The target is a putative Se/S carrier protein-like domain-containing protein from Coriobacteriales.

Target sequence (possibly one domain of the protein): MAGHKRHLQAVVAFDSTYEALECERVCKERSIPGRLIPTPVAIKADCGLAWAMPPEVRSALEKAAAGNFLPSGIYELEL

Starting nanobody, numbered sequentially rather than by an antibody scheme: QVQLVESGGGSVQAGGSLRLSCAASGSGYIILVMGWYRQAPGKQRELVAAIDTDGNADYADFVKGRFTISRDNAKNTVYLQMNSLKPEDTAVYYCKAIATPYSNPDEVYDYWGQGTQVTVSS

Folding the sequences together gives this model.
Amino acid sequence: MAGHKRHLQAVVAFDSTYEALECERVCKERSIPGRLIPTPVAIKADCGLAWAMPPEVRSALEKAAAGNFLPSGIYELEL
Amino acid sequence: QVQLVESGGGSVQAGGSLRLSCAASGSGYIILVMGWYRQAPGKQRELVAAIDTDGNADYADFVKGRFTISRDNAKNTVYLQMNSLKPEDTAVYYCKAIATPYSNPDEVYDYWGQGTQVTVSS
């Protein structure tokens, strides 16, 4: 834990666990960078899982979401 | 490490029922979500159902009320009650868990079982 430097991340929130799991599946299938994290306390969301990714891949995530899963919001946070 | 062991698969005739179980074992983790996926030969793995620690369950549209996911938190075990089975439900069913380690609670990790075969004959 020592030496951790925070980086700006795009964080995708969801209304259900199903949507979060589908985001992970599609992003891994398409090799879109990112990972599931526990939803940061700063984000109000119905689901306790969120997807964190580098901000520069946001447009790729949004294209992948169409027809596959529905984000409830996308936020930029330093993690 | 979390290990997941599925059981309860088998062969049944169309219209029949099966109950799948997935027991999670391991230490140093909290299991946040458990769920079931399935994969038929030549098809992509697909989400069937998921349940969180509060018991909120979500289902794929193709389930149409035929399956019920439930969780026994004391045993870290999830169940999938599968009723009104159709030949189209024939697949290997995989348990998945999403867990956070005590040592790094800002991260989560995926764990998969080895799968259990469900075969539904007409």

Structures and outcomes alike are computed, not measured, with each substitution's effect inferred from how the modelled interface scores.

Trial 1 makes Tyr102→Glu/Val108→Thr in the binder's CDR3. Tyr102 has no steady contact with the target, while Val108 rests against target Leu36, Ile37 and Pro38. How does the variant compare with the starting design, which serves as the first reference?

Prediction: It is superior by the score and becomes the reference. Thr108 keeps all three contacts and adds a hydrogen bond to the backbone of target Leu36, while Glu102 makes no steady contact. Threonine offers valine's shape plus a hydroxyl, which plausibly suits the edge of a strand, but the two substitutions cannot be credited separately.

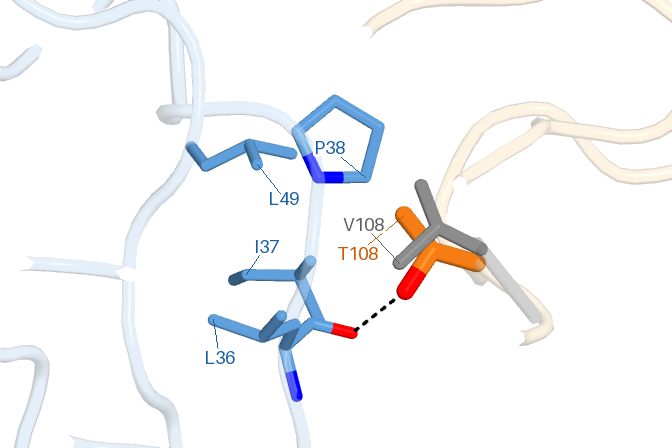
Binder Val108→Thr beside target Leu36, Ile37, Pro38 and Leu49, with the old side chain gray, the new one orange and target residues blue. Dashes in these pictures mark polar contacts in a single prediction; the discussion ignores those that don't recur across predictions.

In trial 2, the binder's Thr108 both packs against the target and bonds to its backbone. What follows from Thr108→His?

Prediction: A much weaker binder is expected. The variant cannot be placed on the target with confidence, so its contacts are unknown. A rigid, polar ring may fit poorly where threonine sits.

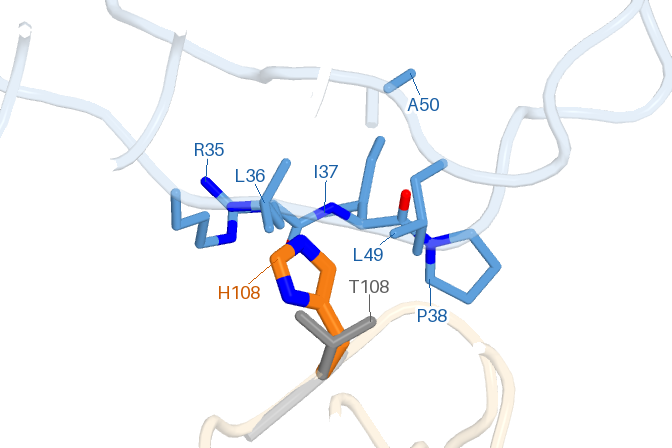
Binder Thr108→His, overlaid on the reference pose, with target Arg35 to Pro38, Leu49 and Ala50.

Trial 3 turns to the binder's CDR2, where Tyr59 only grazes target Tyr18. What does Tyr59→Ser do?

Prediction: The variant is expected to be a stronger binder and is the new reference. Ser59 also just grazes target Tyr18, and the salt bridge from binder Glu107 to target Arg35 disappears. The contacts do not explain the gain.

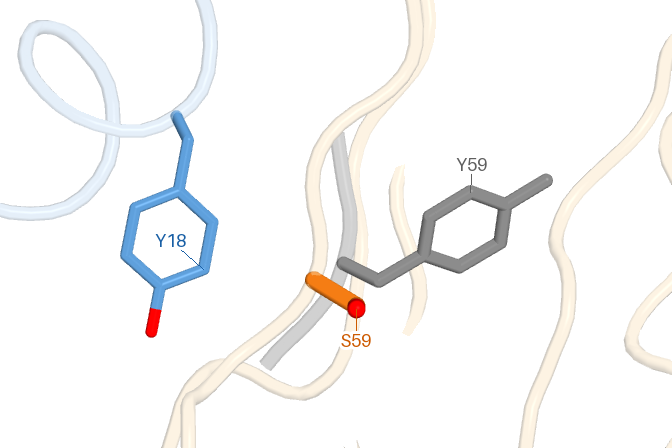
Binder Tyr59→Ser next to target Tyr18.

Trial 4 removes a methyl group with Thr108→Ser, at the binder position that lies against target Leu36, Ile37 and Pro38. How does it fare?

Prediction: It is far inferior by the score. Ser108 retains the backbone hydrogen bond but loses the packing. Elsewhere, binder Leu32 meets target Ile37 and Pro38, and binder Asp106 bonds through backbone to target Arg35, while binder Gln44 and Ile98 lose target Glu29 and Leu49, respectively. The hydrogen bond alone seems insufficient without nonpolar contact at 108.

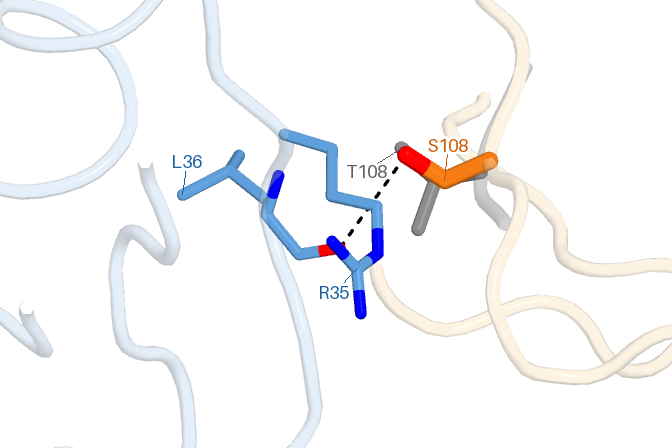
Binder Thr108→Ser with target Arg35 and Leu36, the old binder overlaid on the new pose.

Trial 5 is Pro105→Leu/Asp110→Arg in CDR3. Binder Pro105 brushes target Pro38, and binder Asp110 forms a salt bridge with target Lys28 while lying near the like-charged target Glu24. What is the effect?

Prediction: Binding is expected to be much weaker. Arg110 pairs with target Glu24 but now lies against the positive Lys28, trading one repulsion for another. Leu105 still only brushes the target, and binder Asp58 gains a hydrogen bond to target Ser16. Either the charge reversal or a loop loosened by losing proline could be responsible.

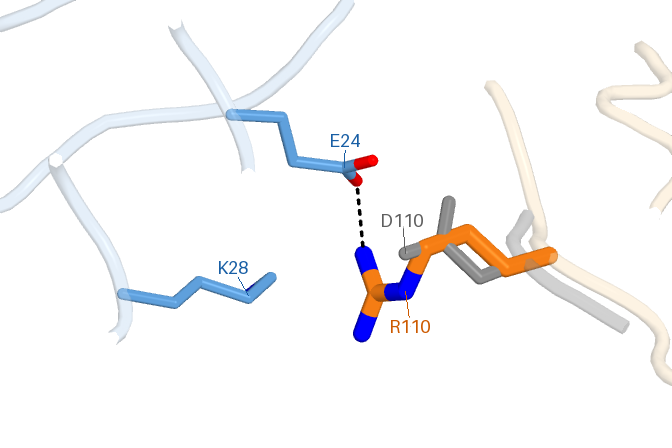
Binder Asp110→Arg with target Glu24 and Lys28.

In the reference, binder Val33 in CDR1 contacts target Thr17, Leu21 and Leu49, and binder Ile98 in CDR3 contacts target Leu21, Leu36 and Leu49. What comes of Val33→Leu/Ile98→Ala in trial 6?

Prediction: The score puts it far below the reference, and no reliable binding arrangement emerges. Enlarging one side chain while shrinking its partner may spoil the fit to this hydrophobic patch, though neither substitution is tested alone.

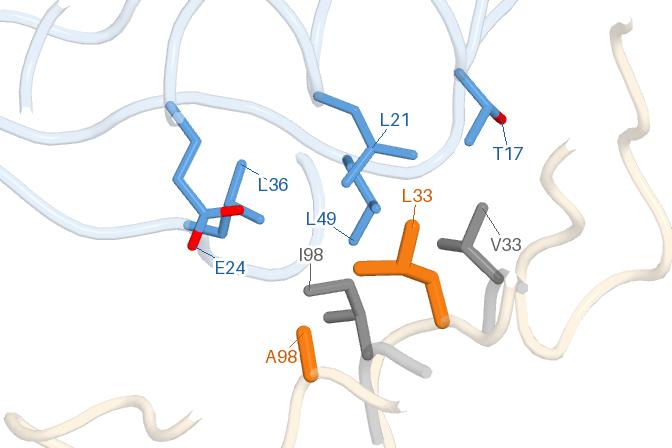
Binder Val33→Leu/Ile98→Ala with target Thr17, Leu21, Glu24, Leu36 and Leu49.

Binder Asp58 in CDR2 lies against Tyr18 on a target helix. How does trial 7, Asp58→Phe, compare?

Prediction: It is expected to be a far weaker binder, although Phe58 reaches target Ser16 and Thr17 as well as Tyr18. Binder Leu32 gains target Leu49, and binder Ile98 loses target Leu21. The ring may nudge the binder out of position, so touching more residues need not mean fitting better.

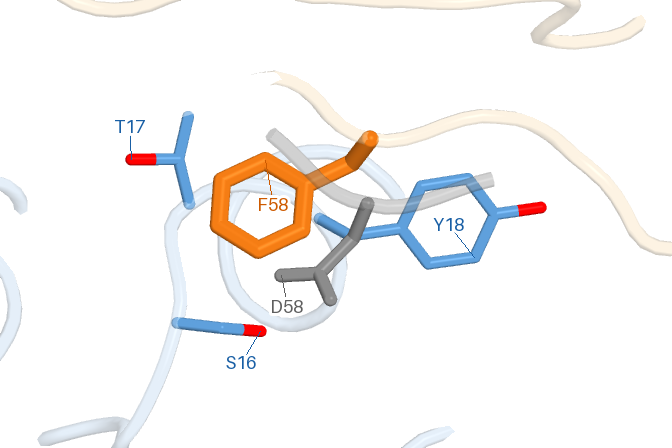
Binder Asp58→Phe with target Ser16, Thr17 and Tyr18.

Trial 8 makes Asp110→Ser, replacing the binder's charge near target Glu24 and Lys28. What happens?

Prediction: The two designs are about level by the score, and the reference stays. Ser110 makes only faint contact with target Glu24. Losing the attraction to Lys28 may be offset by relief of the repulsion from Glu24.

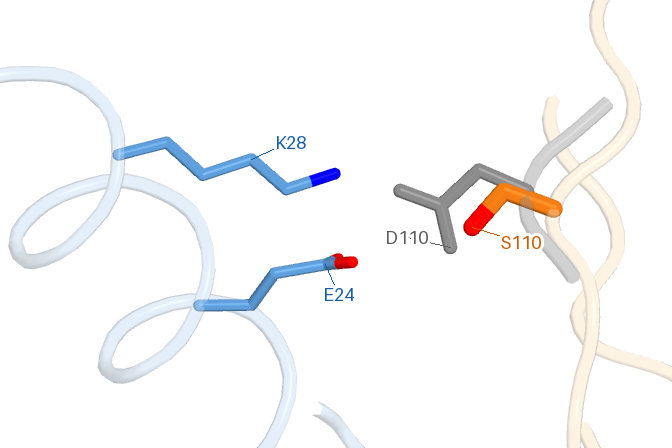
Binder Asp110→Ser with target Glu24 and Lys28.

For trial 9, what does Thr108→Trp do at the binder's contact with target Leu36, Ile37 and Pro38?

Prediction: The variant is greatly inferior by the score. Trp108 lies on target Ile37, Pro38 and Leu49 but gives up Leu36 and its hydrogen bond. Binder Ile98 loses target Leu21 and Leu49, suggesting that the large ring displaces neighboring packing.

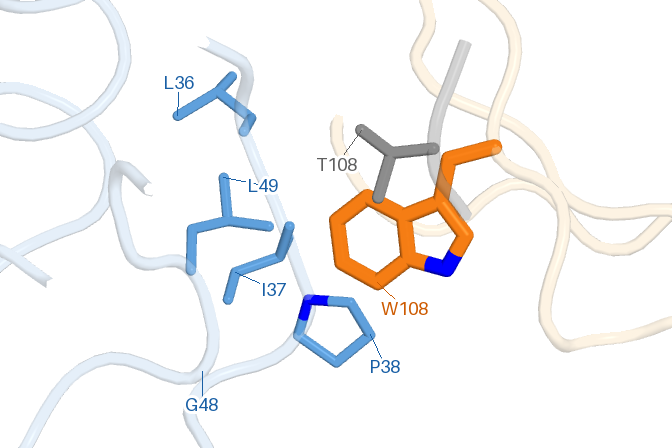
Binder Thr108→Trp with target Leu36, Ile37, Pro38, Gly48 and Leu49.

Trial 10 replaces two CDR3 acids through Asp106→Ser/Asp110→Leu. Binder Asp106 skims target Ile37 and Pro38, and binder Asp110 pairs with target Lys28. Where does this variant stand?

Prediction: It is expected to be a weaker binder. Ser106 skims only target Pro38, and Leu110 makes marginal contact with target Glu24, Lys28 and Leu36. Since serine at 110 loses the salt bridge without clear cost, the cause may be a nonpolar group beside charged residues, or the change at 106.

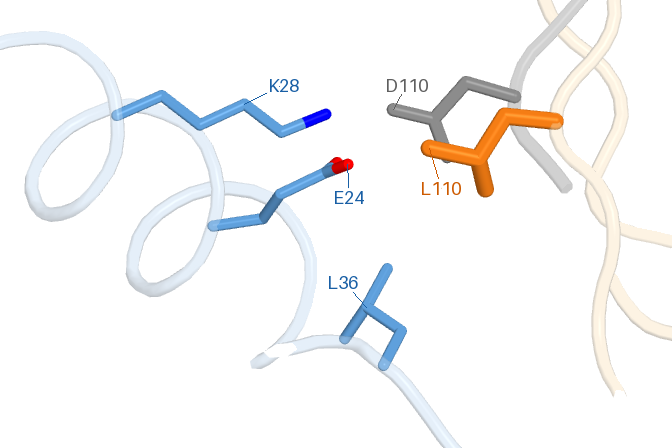
Binder Asp110→Leu with target Glu24, Lys28 and Leu36.

Binder Asp52 in CDR2 lightly touches target Thr17, as binder Pro105 does target Pro38. What results from Asp52→Asn/Pro105→Gly in trial 11?

Prediction: By the score, it is much inferior. Asn52 bonds to the backbone of target Asp46, Gly105 stays peripheral, and binder Leu32 gains target Pro38 and Leu49. However, binder Gln44, Ile98 and Asp110 lose target Glu29, Leu21 and Lys28, respectively. The binder appears to shift, perhaps drawn by the new bond or loosened by glycine.

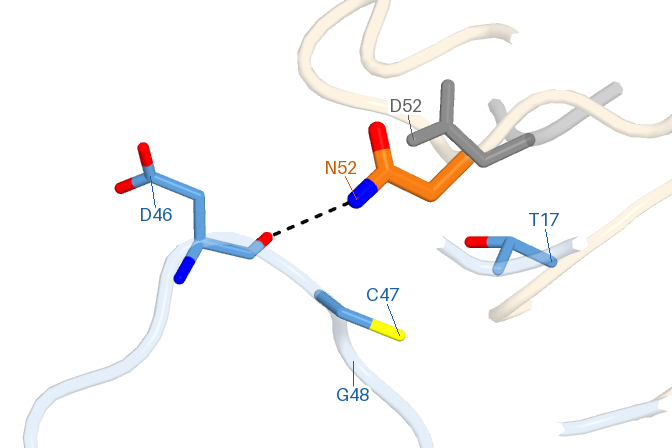
Binder Asp52→Asn with target Thr17, Asp46, Cys47 and Gly48.

Trial 12 combines Asp58→Phe/Thr108→Met, altering the binder's contacts with target Tyr18 and with target Leu36 to Pro38. How does the combination do?

Prediction: Much weaker binding is expected, and the complex has no dependable predicted arrangement. Phe58 is already costly alone, so this says little about methionine at 108.

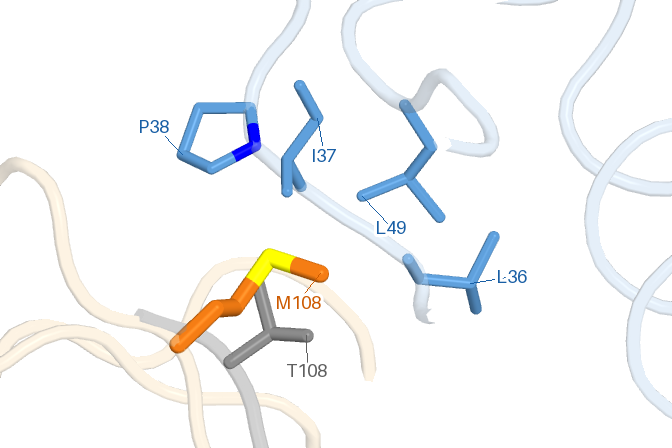
Binder Thr108→Met with target Leu36, Ile37, Pro38 and Leu49.

In trial 13, the substitutions are Leu32→Trp/Asp58→Asn. Binder Leu32 in CDR1 sits at the fringe of target Pro38 and Leu49, and binder Asp58 rests on target Tyr18. What is the outcome?

Prediction: The variant scores as far inferior, with its placement on the target uncertain. Tryptophan may crowd the hydrophobic patch, or the charge at 58 may matter; the trial cannot distinguish these.

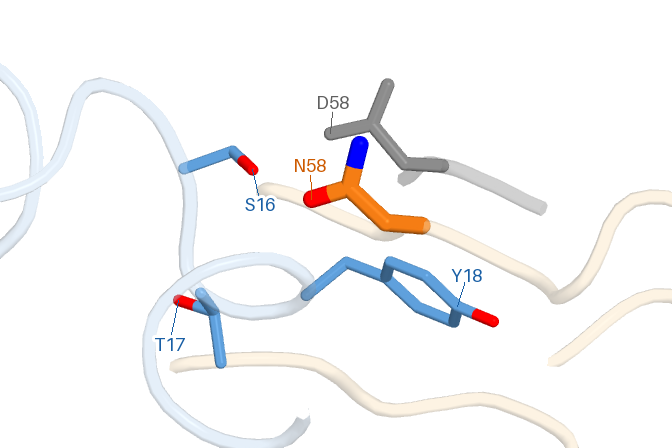
Binder Asp58→Asn with target Ser16, Thr17 and Tyr18.

Trial 14 puts a ring bearing a hydroxyl opposite target Tyr18. How does the binder respond to Asp58→Tyr?

Prediction: It is expected to bind much more weakly. Like phenylalanine, Tyr58 spreads over target Ser16, Thr17 and Tyr18, and binder Ile98 loses target Leu21. The matching results suggest that aromatic bulk, or loss of the acid, is unfavorable here.

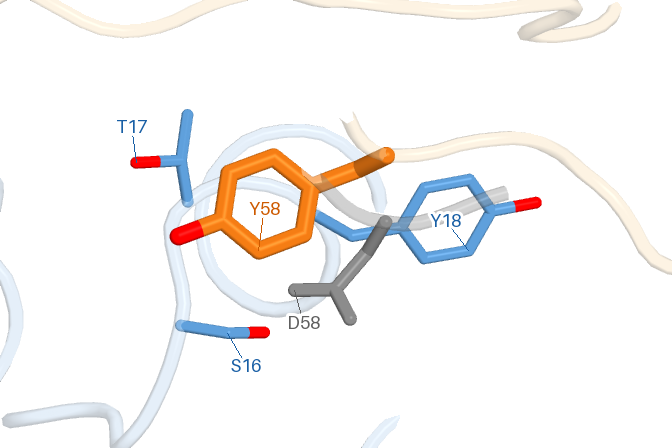
Binder Asp58→Tyr with target Ser16, Thr17 and Tyr18.

Binder Ser59 is only just in touch with target Tyr18, and binder Asp110 bridges to target Lys28. What does trial 15, Ser59→Gly/Asp110→Thr, bring?

Prediction: It is inferior by a wide margin in the score. Gly59 and Thr110 only graze target Tyr18 and Glu24, respectively. Binder Leu32 gains target Pro38 and Leu49, binder Ala50 meets target Thr17, and binder Gln44 loses its bond to target Glu29. Glycine's flexibility or threonine's branching might reposition the binder, but neither is isolated.

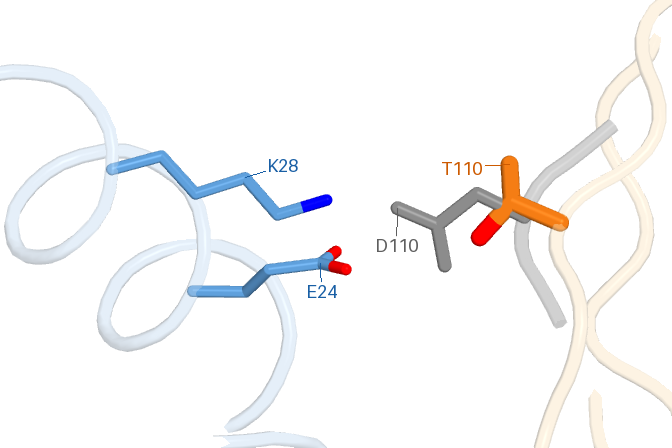
Binder Asp110→Thr with target Glu24 and Lys28.

Trial 16 is Ile98→Pro/Asp110→Ile, affecting the binder's contacts with target Leu21, Leu36 and Leu49 and its salt bridge to target Lys28. How does it compare?

Prediction: A far weaker binder is expected, and no trustworthy complex is modelled. Proline may distort the base of CDR3, and isoleucine offers nothing to nearby charges; either could contribute.

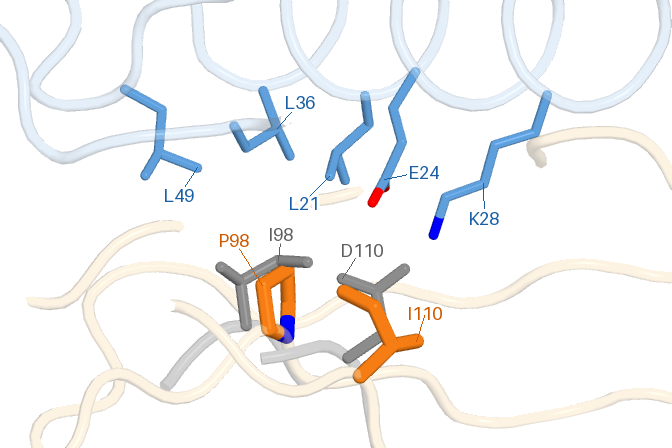
Binder Ile98→Pro/Asp110→Ile, overlaid on the reference pose, with target Leu21, Glu24, Lys28, Leu36 and Leu49.

Trial 17 makes Ser59→Asn/Thr108→Leu. Binder Ser59 is peripheral to target Tyr18, while binder Thr108 packs on the target and bonds to the backbone of its Leu36. What is the result?

Prediction: The score is essentially unchanged, so the reference is kept. Asn59 remains peripheral. Leu108 maintains packing against target Leu36, Ile37 and Pro38 without the hydrogen bond, while binder Ile98 loses target Leu49. Unless Asn59 is compensating, well-fitted packing at 108 seems to matter more than the bond.

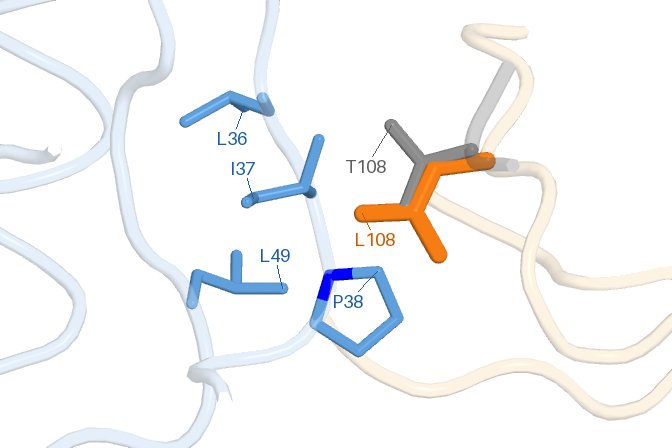
Binder Thr108→Leu with target Leu36, Ile37, Pro38 and Leu49.

Binder Ile98 reaches target Leu21, Leu36 and Leu49. What happens when trial 18 shortens it by one carbon, with Ile98→Val?

Prediction: The variant is superior by the score and becomes the reference. Val98 keeps target Leu36 and Leu49 but no longer packs against Leu21. The smaller branched side chain may seat more comfortably, though the contacts alone do not explain the gain. It also suggests that losing this Leu21 contact is not, by itself, what hurts earlier variants.

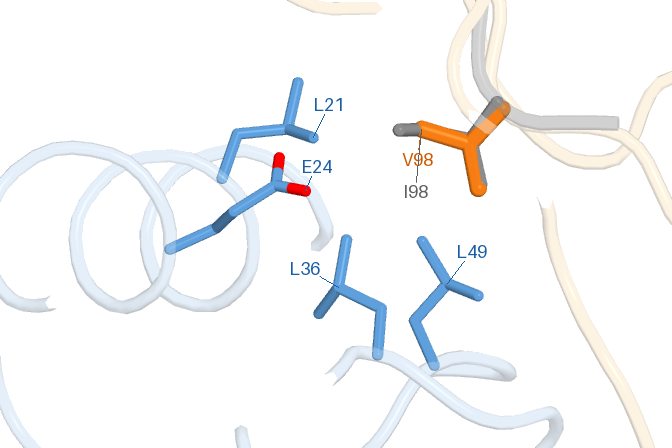
Binder Ile98→Val with target Leu21, Glu24, Leu36 and Leu49.

The best design overall carries Tyr59→Ser/Ile98→Val/Tyr102→Glu/Val108→Thr. It is expected to be a much stronger binder than the start, and its interface is confidently predicted.

Final sequence: QVQLVESGGGSVQAGGSLRLSCAASGSGYIILVMGWYRQAPGKQRELVAAIDTDGNADSADFVKGRFTISRDNAKNTVYLQMNSLKPEDTAVYYCKAVATPESNPDETYDYWGQGTQVTVSS

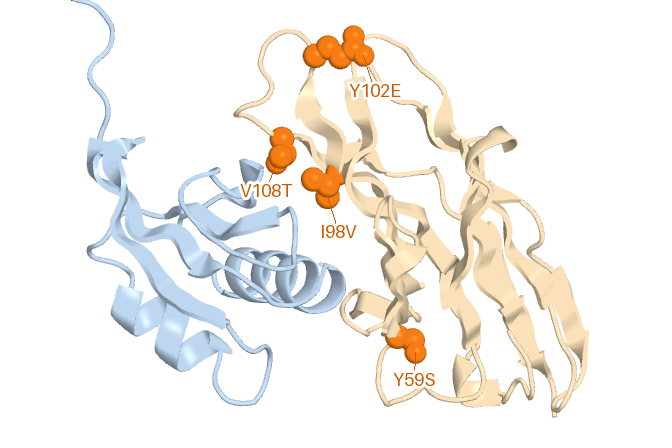
The final complex, with the target pale blue, the binder pale orange and side chains that differ from the start as orange spheres.

On this target, the predictions favor closely fitted hydrophobic side chains of moderate size. Binder Leu32, Val33 and Val98 gather around target Leu49, with Val33 also reaching Thr17 and Val98 reaching Leu36. Binder position 108 is best served by a branched side chain that packs against target Leu36, Ile37 and Pro38. Threonine does so with a backbone hydrogen bond, and leucine appears tolerated.

On the target's helical face, binder Leu47 covers Tyr18, Leu21 and Glu22, while binder Asp58 and Ala60 also rest on Tyr18. Serine is preferred to tyrosine at binder position 59. Polar contacts complete the interface: binder Gln44 with target Glu29, binder Lys96 with target Glu24, and binder Glu107 with target Arg35, which is present again in the final design. These three binder residues are never varied, so their importance is untested. Binder position 110, near target Glu24 and Lys28, accepts aspartate or serine.

The predictions argue against aromatic rings at binder position 58 and against serine, histidine or tryptophan at 108. More tentatively, because these changes come only in pairs, they discourage replacing binder Pro105, putting alanine or proline at 98, and placing larger side chains at 32, 33 or 110.